User: The target is a SnoaL-like domain-containing protein from Algoriphagus, possibly just one domain of it.

Target sequence: MEKQHKNLELIQSFFIAYNQKDMEALGNILDSEITWNIPGEHPLSGLKKGVEEVLDYFKEMEYYQFQAANLVLGVNESFVVDCHQNWTDFNGKRFEVMSCLLWKIQGGKIKEVHNFPGDQKAVNDFFITNGR

Starting binder: DEFRNYLNAFGQVVDFMFDDEEMRQLARETYEKLREIQNDPAEKERVSEAMKNFMDAAKDYYVDGSDDEEELREALRELAEVALQ

The two are predicted to dock like this:
Amino acid sequence: MEKQHKNLELIQSFFIAYNQKDMEALGNILDSEITWNIPGEHPLSGLKKGVEEVLDYFKEMEYYQFQAANLVLGVNESFVVDCHQNWTDFNGKRFEVMSCLLWKIQGGKIKEVHNFPGDQKAVNDFFITNGR
Amino acid sequence: DEFRNYLNAFGQVVDFMFDDEEMRQLARETYEKLREIQNDPAEKERVSEAMKNFMDAAKDYYVDGSDDEEELREALRELAEVALQ
Repeated sequence: MEKQHKNLELIQSFFIAYNQKDMEALGNILDSEITWNIPGEHPLSGLKKGVEEVLDYFKEMEYYQFQAANLVLGVNESFVVDCHQNWTDFNGKRFEVMSCLLWKIQGGKIKEVHNFPGDQKAVNDFFITNGR
Repeated sequence: DEFRNYLNAFGQVVDFMFDDEEMRQLARETYEKLREIQNDPAEKERVSEAMKNFMDAAKDYYVDGSDDEEELREALRELAEVALQ
């Protein structure tokens, strides 16, 4: 049985470590100068710089109770492509969006994450309408 | 909630955890069942121990560097046995 590409395993380790709130592991997985782009014109949008800002963004997102499921992963020596579906039944109303992420791996760590939602207007509207 | 976090992690890795068709199909089927029952408190309680054991095994393998893939496979089989009854 062959192991998967190490960059795929790194992204999978991120999903597991985050779910288990293992901050030490996340510090080893995320580059100290990571950038994570959240596009749009809503309160949570912007370029998150460094591990602390990225983790703060994840904490803000927990309020909205999103679920995620992967549709496809692709990989090469520097990148992982992760297209997934996100959804929530927030305050009794279903919201869904498909998104793709481009993960750049450098030095065995996640260096950059670029976020491409399938419907930016719907994402903007959701966070504006349901903002804290 | 802890179940939703586990389900999100599982959903993001489900098709990529195993390279053989039998285990990939079992993982997918199990995941889809867990999605179906996620809003039923009695069903969530029924599977909760097996779900935690599976996610602990996944952490051992993917995060903590265990090379005991058979532990992960067995944890999935036990979760599937409970969930797919």

Where is the site?

Expert: It spans a helical face of the target, including Gln12, Phe15, Ile16, Asn19 and Gln20, and neighbouring strands carrying Gln67 to Asn70 and Trp87. Every structure and outcome here is a computed prediction, untested by experiment. Each variant is compared with the baseline, the best design so far.

User: Binder Asn8, in helix 1, hydrogen-bonds to the backbone of target Phe66 and Ala68 and rests against Gln67. Binder Arg73, in helix 4, touches target Met1. Are N8F and R73V predicted to compromise binding?

Expert: Yes, severely, leaving no reliable pose. Phenylalanine cannot replace the amide's hydrogen bonds, a plausible cause, though R73V may contribute.

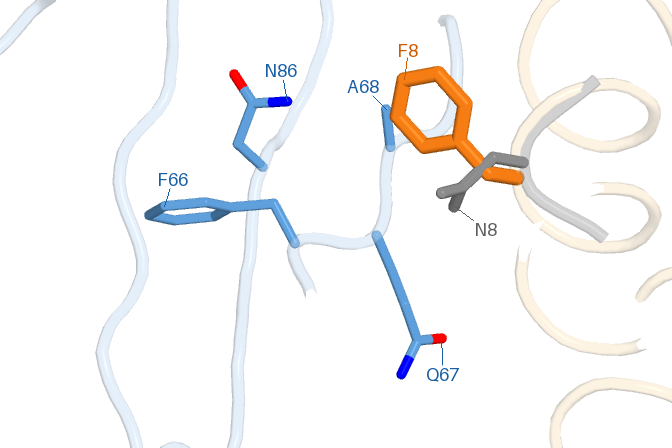
N8F overlaid on the earlier pose near Phe66, Gln67 and Ala68, with the old side chain gray, the new one orange and target residues blue. Throughout, dashed lines are the polar contacts of just the one model drawn; only those that persist from model to model count as bonds in the text.

User: Binder Phe16, in a loop, lies against target Asn70, Val72 and Leu73, and its backbone bonds to Gln4 and Gln12. Does pairing F16M with N8F weaken predicted binding?

Expert: Yes, greatly, and the binder's placement is again uncertain. Suspicion falls on the shared N8F, but methionine may also fill the ring's space poorly.

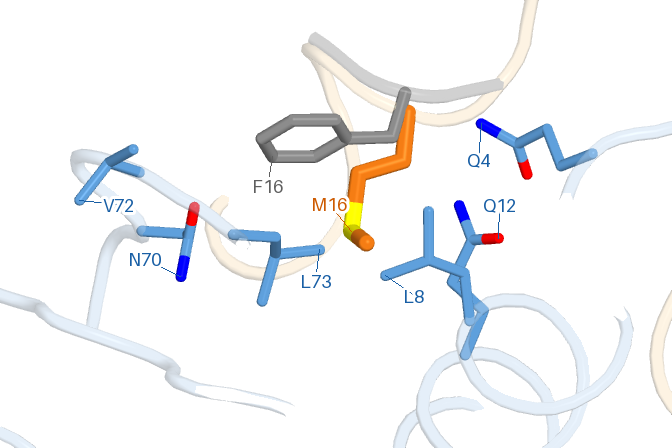
F16M overlaid on the earlier pose near target Asn70, Val72 and Leu73.

User: Binder Tyr31, in helix 2, contacts target Ala69. Characterise the expected effect of Y31M with R73L, which replaces the arginine beside target Met1.

Expert: Very unfavourable, with no dependable pose. Losing the ring's support against the strand could explain it, as could losing the arginine.

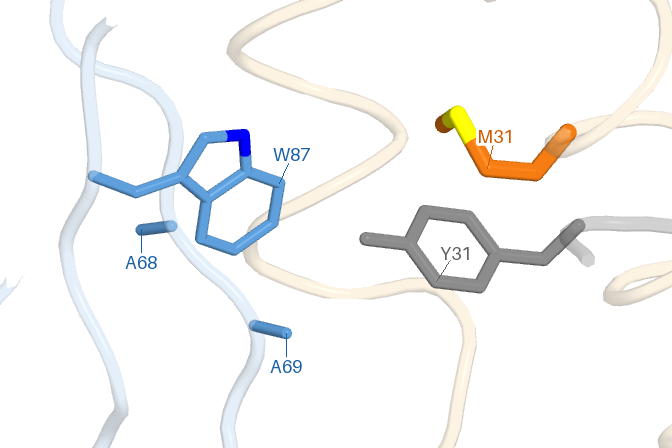
Y31M beside target Ala68, Ala69 and Trp87.

User: In binder helix 3, Met55 makes a backbone hydrogen bond to target Gln20, and Asp64 sits near the like-charged target Asp22. What would you expect M55L and D64L to do?

Expert: Probably weaken binding greatly; no convincing pose emerges. The contacts don't explain this, since leucine keeps the backbone groups and removes a possible repulsion.

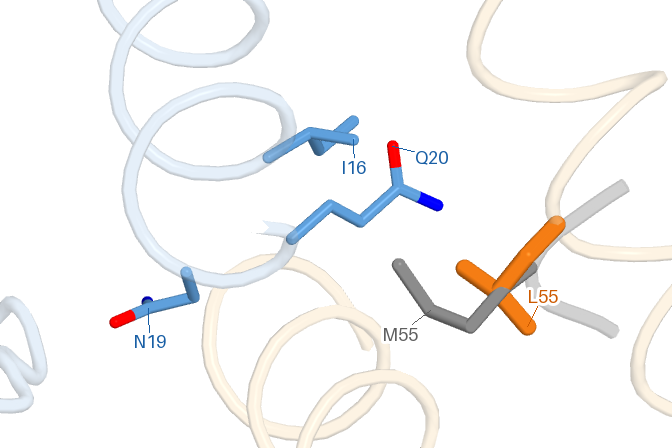
M55L beside target Ile16, Asn19 and Gln20.

User: In binder helix 1, Asn5 touches target Asn19, and Gln12 lies against target Phe15 and Ala68. Do N5Q and Q12K compromise predicted binding?

Expert: Yes, badly, and the complex has no settled arrangement. Lysine may be putting a charge against nonpolar surface, although N5Q is not ruled out.

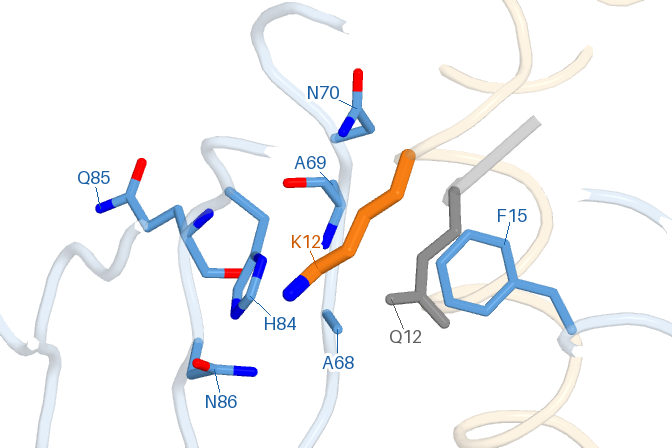
Q12K overlaid on the earlier pose near target Phe15 and Ala68.

User: Binder Asp15, in the loop, has no steady contact. Binder Tyr62, in helix 3, covers target Gln12, Ser13 and Ile16. Are D15N and Y62F expected to weaken binding?

Expert: No, they strengthen it in the prediction, and both enter the baseline. Binder Asn15 hydrogen-bonds with target Asn70, including its backbone, while binder Phe62 keeps target Gln12 and Ile16. A few helix 1 contacts lapse. Unlike aspartate, asparagine can donate side-chain hydrogen bonds, which may help, but neither mutation is isolated.

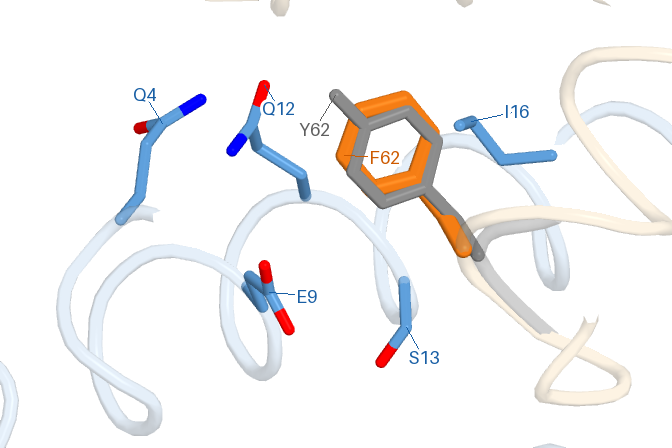
Y62F beside target Gln12, Ser13 and Ile16.

User: Characterise the predicted effect of N5H, beside target Asn19, with F62L, which replaces the ring on target Gln12 and Ile16.

Expert: Neutral: binding is about the same, so the baseline stays. Binder His5 still touches target Asn19. Binder Leu62 reaches only target Gln12, but binder Lys59 picks up target Ile16, perhaps compensating.

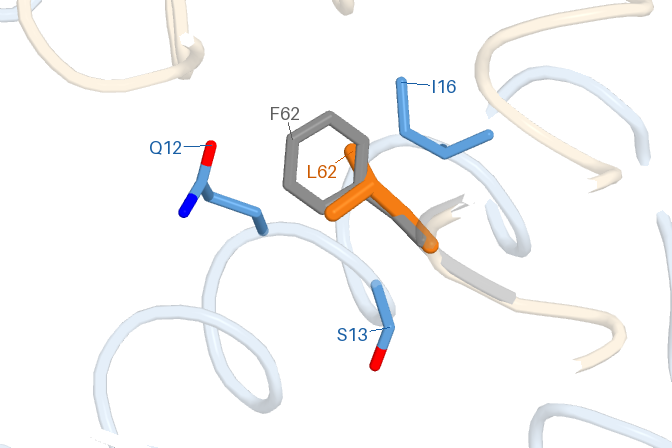
F62L beside target Gln12, Ser13 and Ile16.

User: Binder Gln38, in helix 2, hydrogen-bonds to target Gln67. Binder Val63, in helix 3, nestles against target Ser13, Ile16 and Ala17. What should Q38A and V63E do?

Expert: Probably weaken binding sharply, with no trustworthy pose. Alanine is likely too short to reach, and glutamate brings charge to a largely nonpolar patch near target Asp22. Either could be responsible.

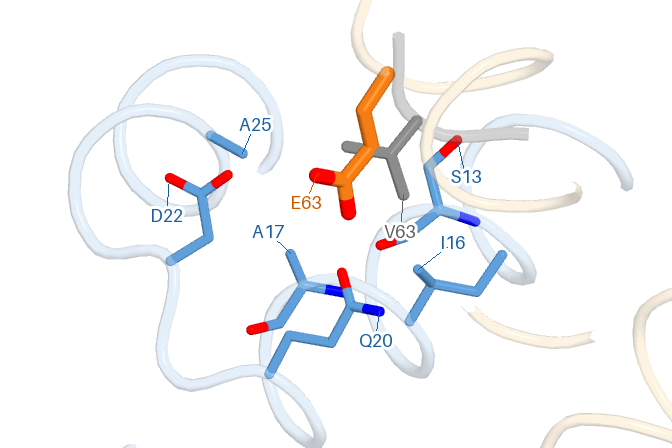
V63E near target Ser13, Ile16, Ala17 and Asp22.

User: Is M55R, where the binder backbone meets target Gln20, predicted to compromise binding when combined with F62L, over target Gln12 and Ile16?

Expert: Yes, heavily, and the pose becomes unreliable. F62L was tolerated alongside N5H, so arginine is the likelier culprit, perhaps through its bulky tip or only in this combination.

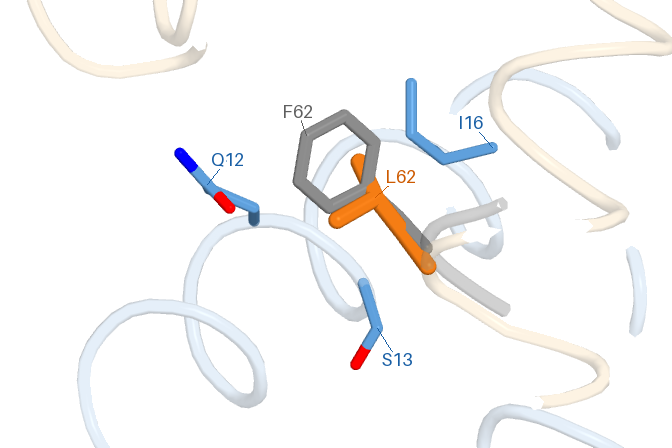
F62L near target Gln12, Ser13 and Ile16.

User: Binder Leu7, in helix 1, grazes target Gln67, and binder Met17, in the loop, grazes target Gln4 and Gln12. Do L7F and M17F weaken modelled binding?

Expert: Yes, greatly, with no clear docking position. Such light contacts explain little; the rings might crowd the interface or disturb the binder's fold.

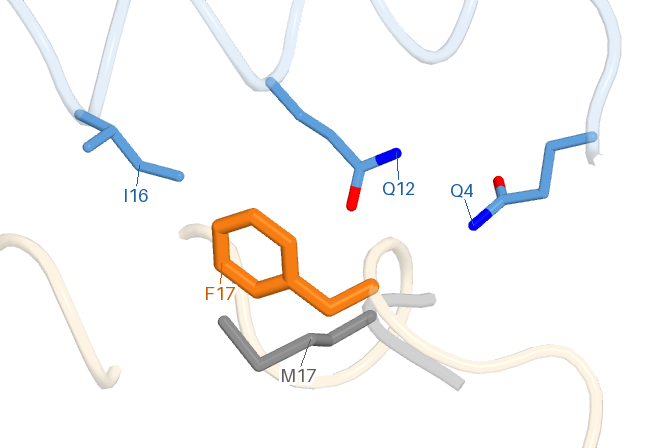
M17F overlaid on the earlier pose near target Gln4, Gln12 and Ile16.

User: Binder Asp19, in the loop, only brushes target Met1 and Glu2. Binder Glu71, in helix 4, has no steady contact. Characterise the expected effect of D19E and E71A.

Expert: Favourable: predicted binding improves, and both carry forward. Binder Glu19 rests against target Gln4 and hydrogen-bonds to it, plausibly thanks to its extra length. Binder Phe62 gains target Glu9, while binder Asn8 loses its packing against target Gln67. Binder Ala71 makes no steady contact, but could help indirectly by favouring helix.

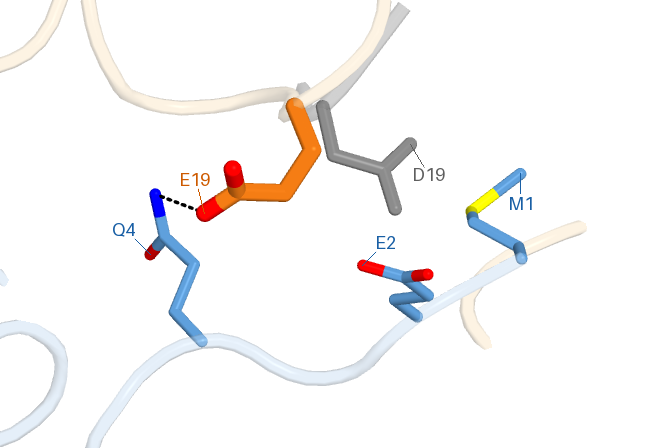
D19E beside target Met1, Glu2 and Gln4.

User: Binder Tyr6, in helix 1, touches target Gln20. What do you expect from Y6D with Q38L, which replaces the glutamine bonded to target Gln67?

Expert: Probably stronger binding, and both join the baseline. Binder Asp6 hydrogen-bonds to target Asn19, and binder Leu38 lies against target Gln67 and Trp87. Binder Arg4, Leu7 and Asn8 also gain contacts with target Gln67, while binder Asn5, Met55 and Phe62 lose contacts. Nonpolar packing seems able to replace the glutamine's bond, though the mutations share the credit.

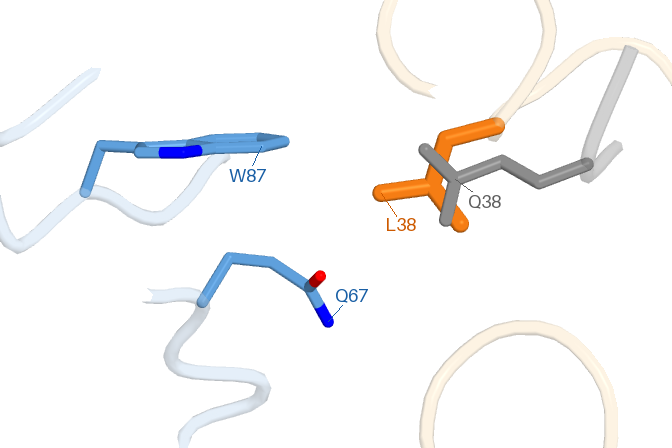
Q38L beside target Gln67 and Trp87.

User: Binder Val13, in helix 1, contacts target Gln12 and Phe15. Binder Met55 now only skims target Ile16, Asn19 and Gln20. Do V13M and M55K compromise predicted binding?

Expert: No, they roughly match the baseline, which stays. Binder Met13 adds target Ile16, and binder Lys55 leans on target Gln20 and bonds to it through the backbone. The added contacts bring no clear gain, but positive charge at binder position 55 appears tolerable.

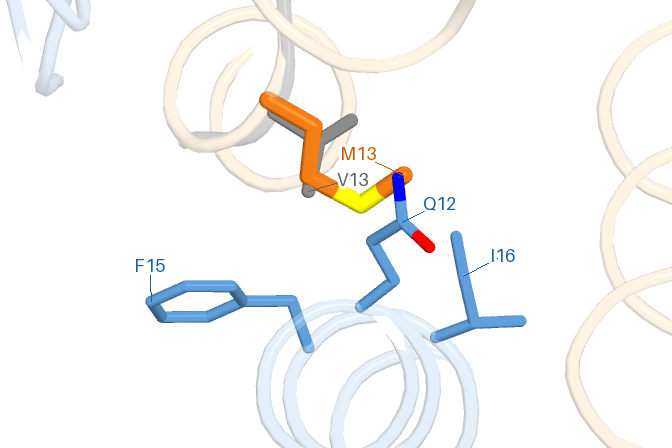
V13M beside target Gln12, Phe15 and Ile16.

User: Binder Asp6 bonds to target Asn19, and binder Gln12 sits against target Phe15 and Ala68. Are D6N and Q12M expected to weaken binding?

Expert: Yes, predicted binding falls. Binder Asn6 still bonds to target Asn19, and binder Met12 keeps both partners and adds target His84, while binder Val13 loses target Phe15. Methionine might displace its neighbour, but the contacts give no clear explanation.

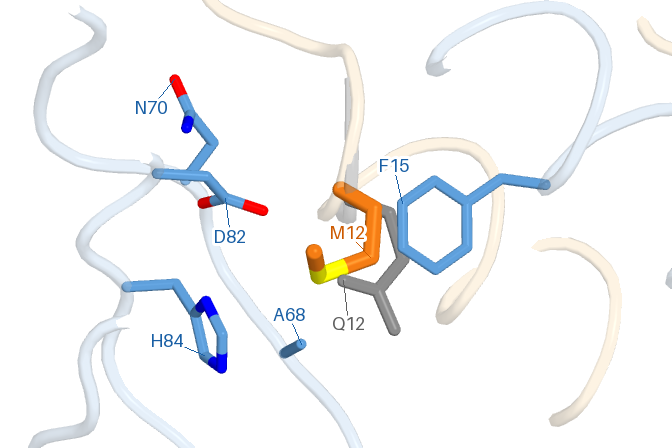
Q12M near target Phe15, Ala68 and His84.

User: Binder Arg4, in helix 1, touches target Gln65 and makes a backbone bond to Gln67. Binder Asn15 bonds to the backbone of target Asn70. Characterise the predicted effect of R4S and N15R.

Expert: Strongly unfavourable, without a credible pose. Serine offers less packing surface, and arginine may be too long to reproduce asparagine's close bond.

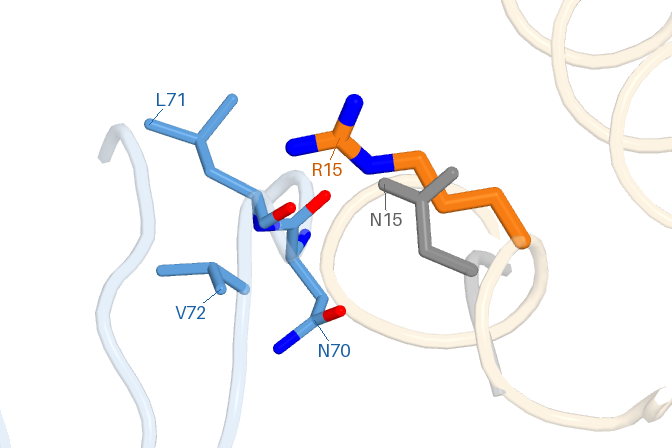
N15R overlaid on the earlier pose near target Asn70, Leu71 and Val72.

User: Binder Lys33, in helix 2, has no steady contact. What should K33R do together with V13M, beside target Gln12 and Phe15?

Expert: Probably nothing much to binding, so neither is kept. Binder Arg33 makes no steady contact either, and binder Met13 again reaches target Ile16. That position seems to have room for methionine without benefiting from it.

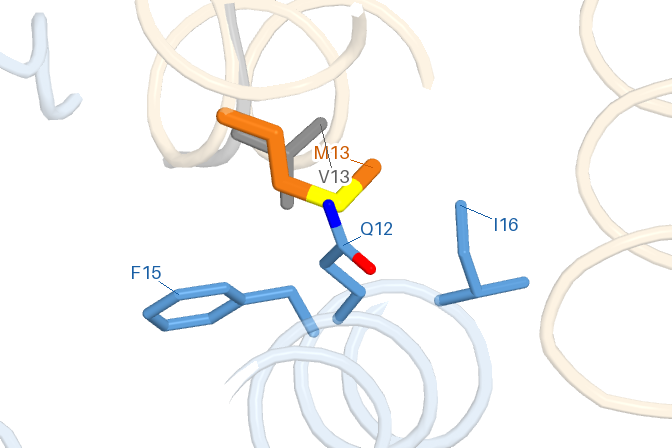
V13M near target Gln12, Phe15 and Ile16.

User: Binder Gln12 meets target Phe15 and Ala68, and binder Leu38 meets target Gln67 and Trp87. Are Q12L and L38H predicted to compromise binding?

Expert: Yes, they are. Binder Leu12 keeps both partners, but binder His38 has no steady contact, and binder Leu7 loses target Gln67. The lost packing is a likely cause, though every variant replacing binder Gln12 has also fared worse.

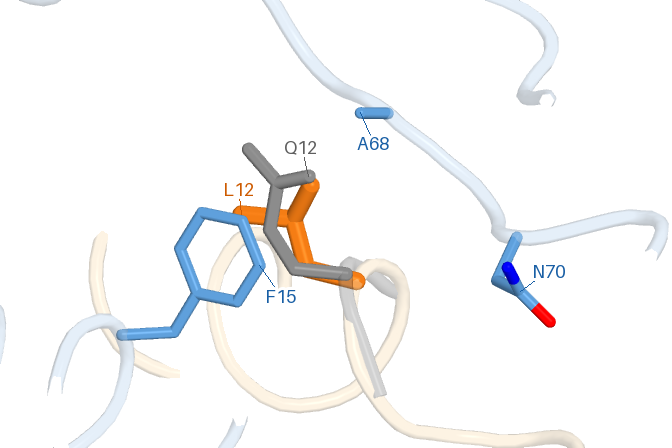
Q12L near target Phe15, Ala68 and Asn70.

User: Binder Gly11, in helix 1, shares a backbone-to-backbone hydrogen bond with target Asn70. Binder Phe16 lies against target Gln12, Asn70 and Leu73, its backbone bonded to Gln4. Do G11L and F16S weaken predicted binding?

Expert: Yes, greatly. Binder Leu11 touches target Ala69 but loses the backbone bond, and binder Ser16 only hydrogen-bonds to target Gln12. Other helix 1 contacts disappear too. Leucine probably holds the backbones apart, while serine cannot fill the ring's space.

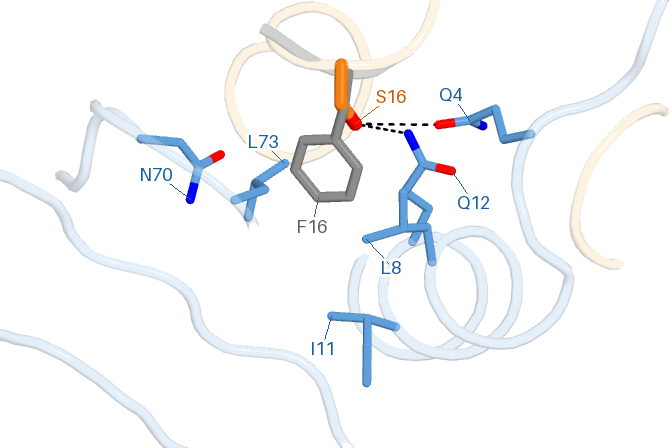
F16S near target Gln12, Asn70 and Leu73.

User: Which design is best overall?

Expert: The baseline carrying Y6D, D15N, D19E, Q38L, Y62F and E71A. It is predicted to bind far better than the start, with a confidently modelled interface.

Final binder: DEFRNDLNAFGQVVNFMFEDEEMRQLARETYEKLREILNDPAEKERVSEAMKNFMDAAKDYFVDGSDDEEALREALRELAEVALQ

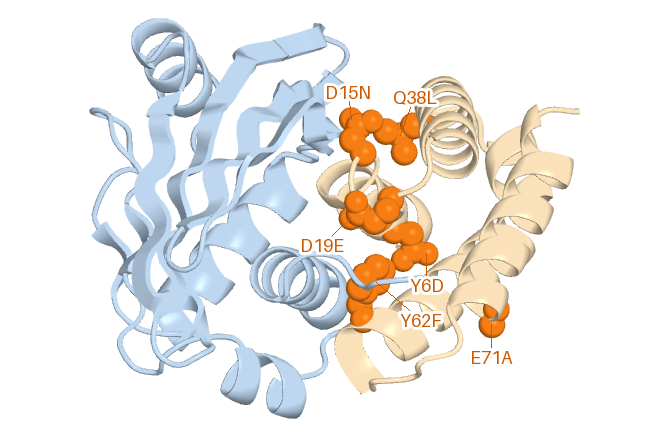
The final complex, with the target pale blue, the binder pale orange and side chains that differ from the start as orange spheres.

User: What does this target want from a binder?

Expert: The predictions favour a close fit to the target's strand from Gln67 to Asn70. That means small amides at binder positions 8 and 15 for hydrogen bonds, glycine at 11 for close approach, and Tyr31 against target Ala69.

They also favour packing by binder Phe16 on target Leu73, binder Leu38 on target Trp87, and binder Phe62 and Val63 on the target helix, with binder Gln12 kept against target Phe15. At the rim, binder Asp6 and Glu19 accept hydrogen bonds from target Asn19 and Gln4.

They argue against bulk at binder positions 8, 11 and 15, charge at 12 or 63, and small side chains at 16 or 38. Because mutations come in pairs, these preferences remain inferences, and extra contacts alone do not guarantee better predicted binding.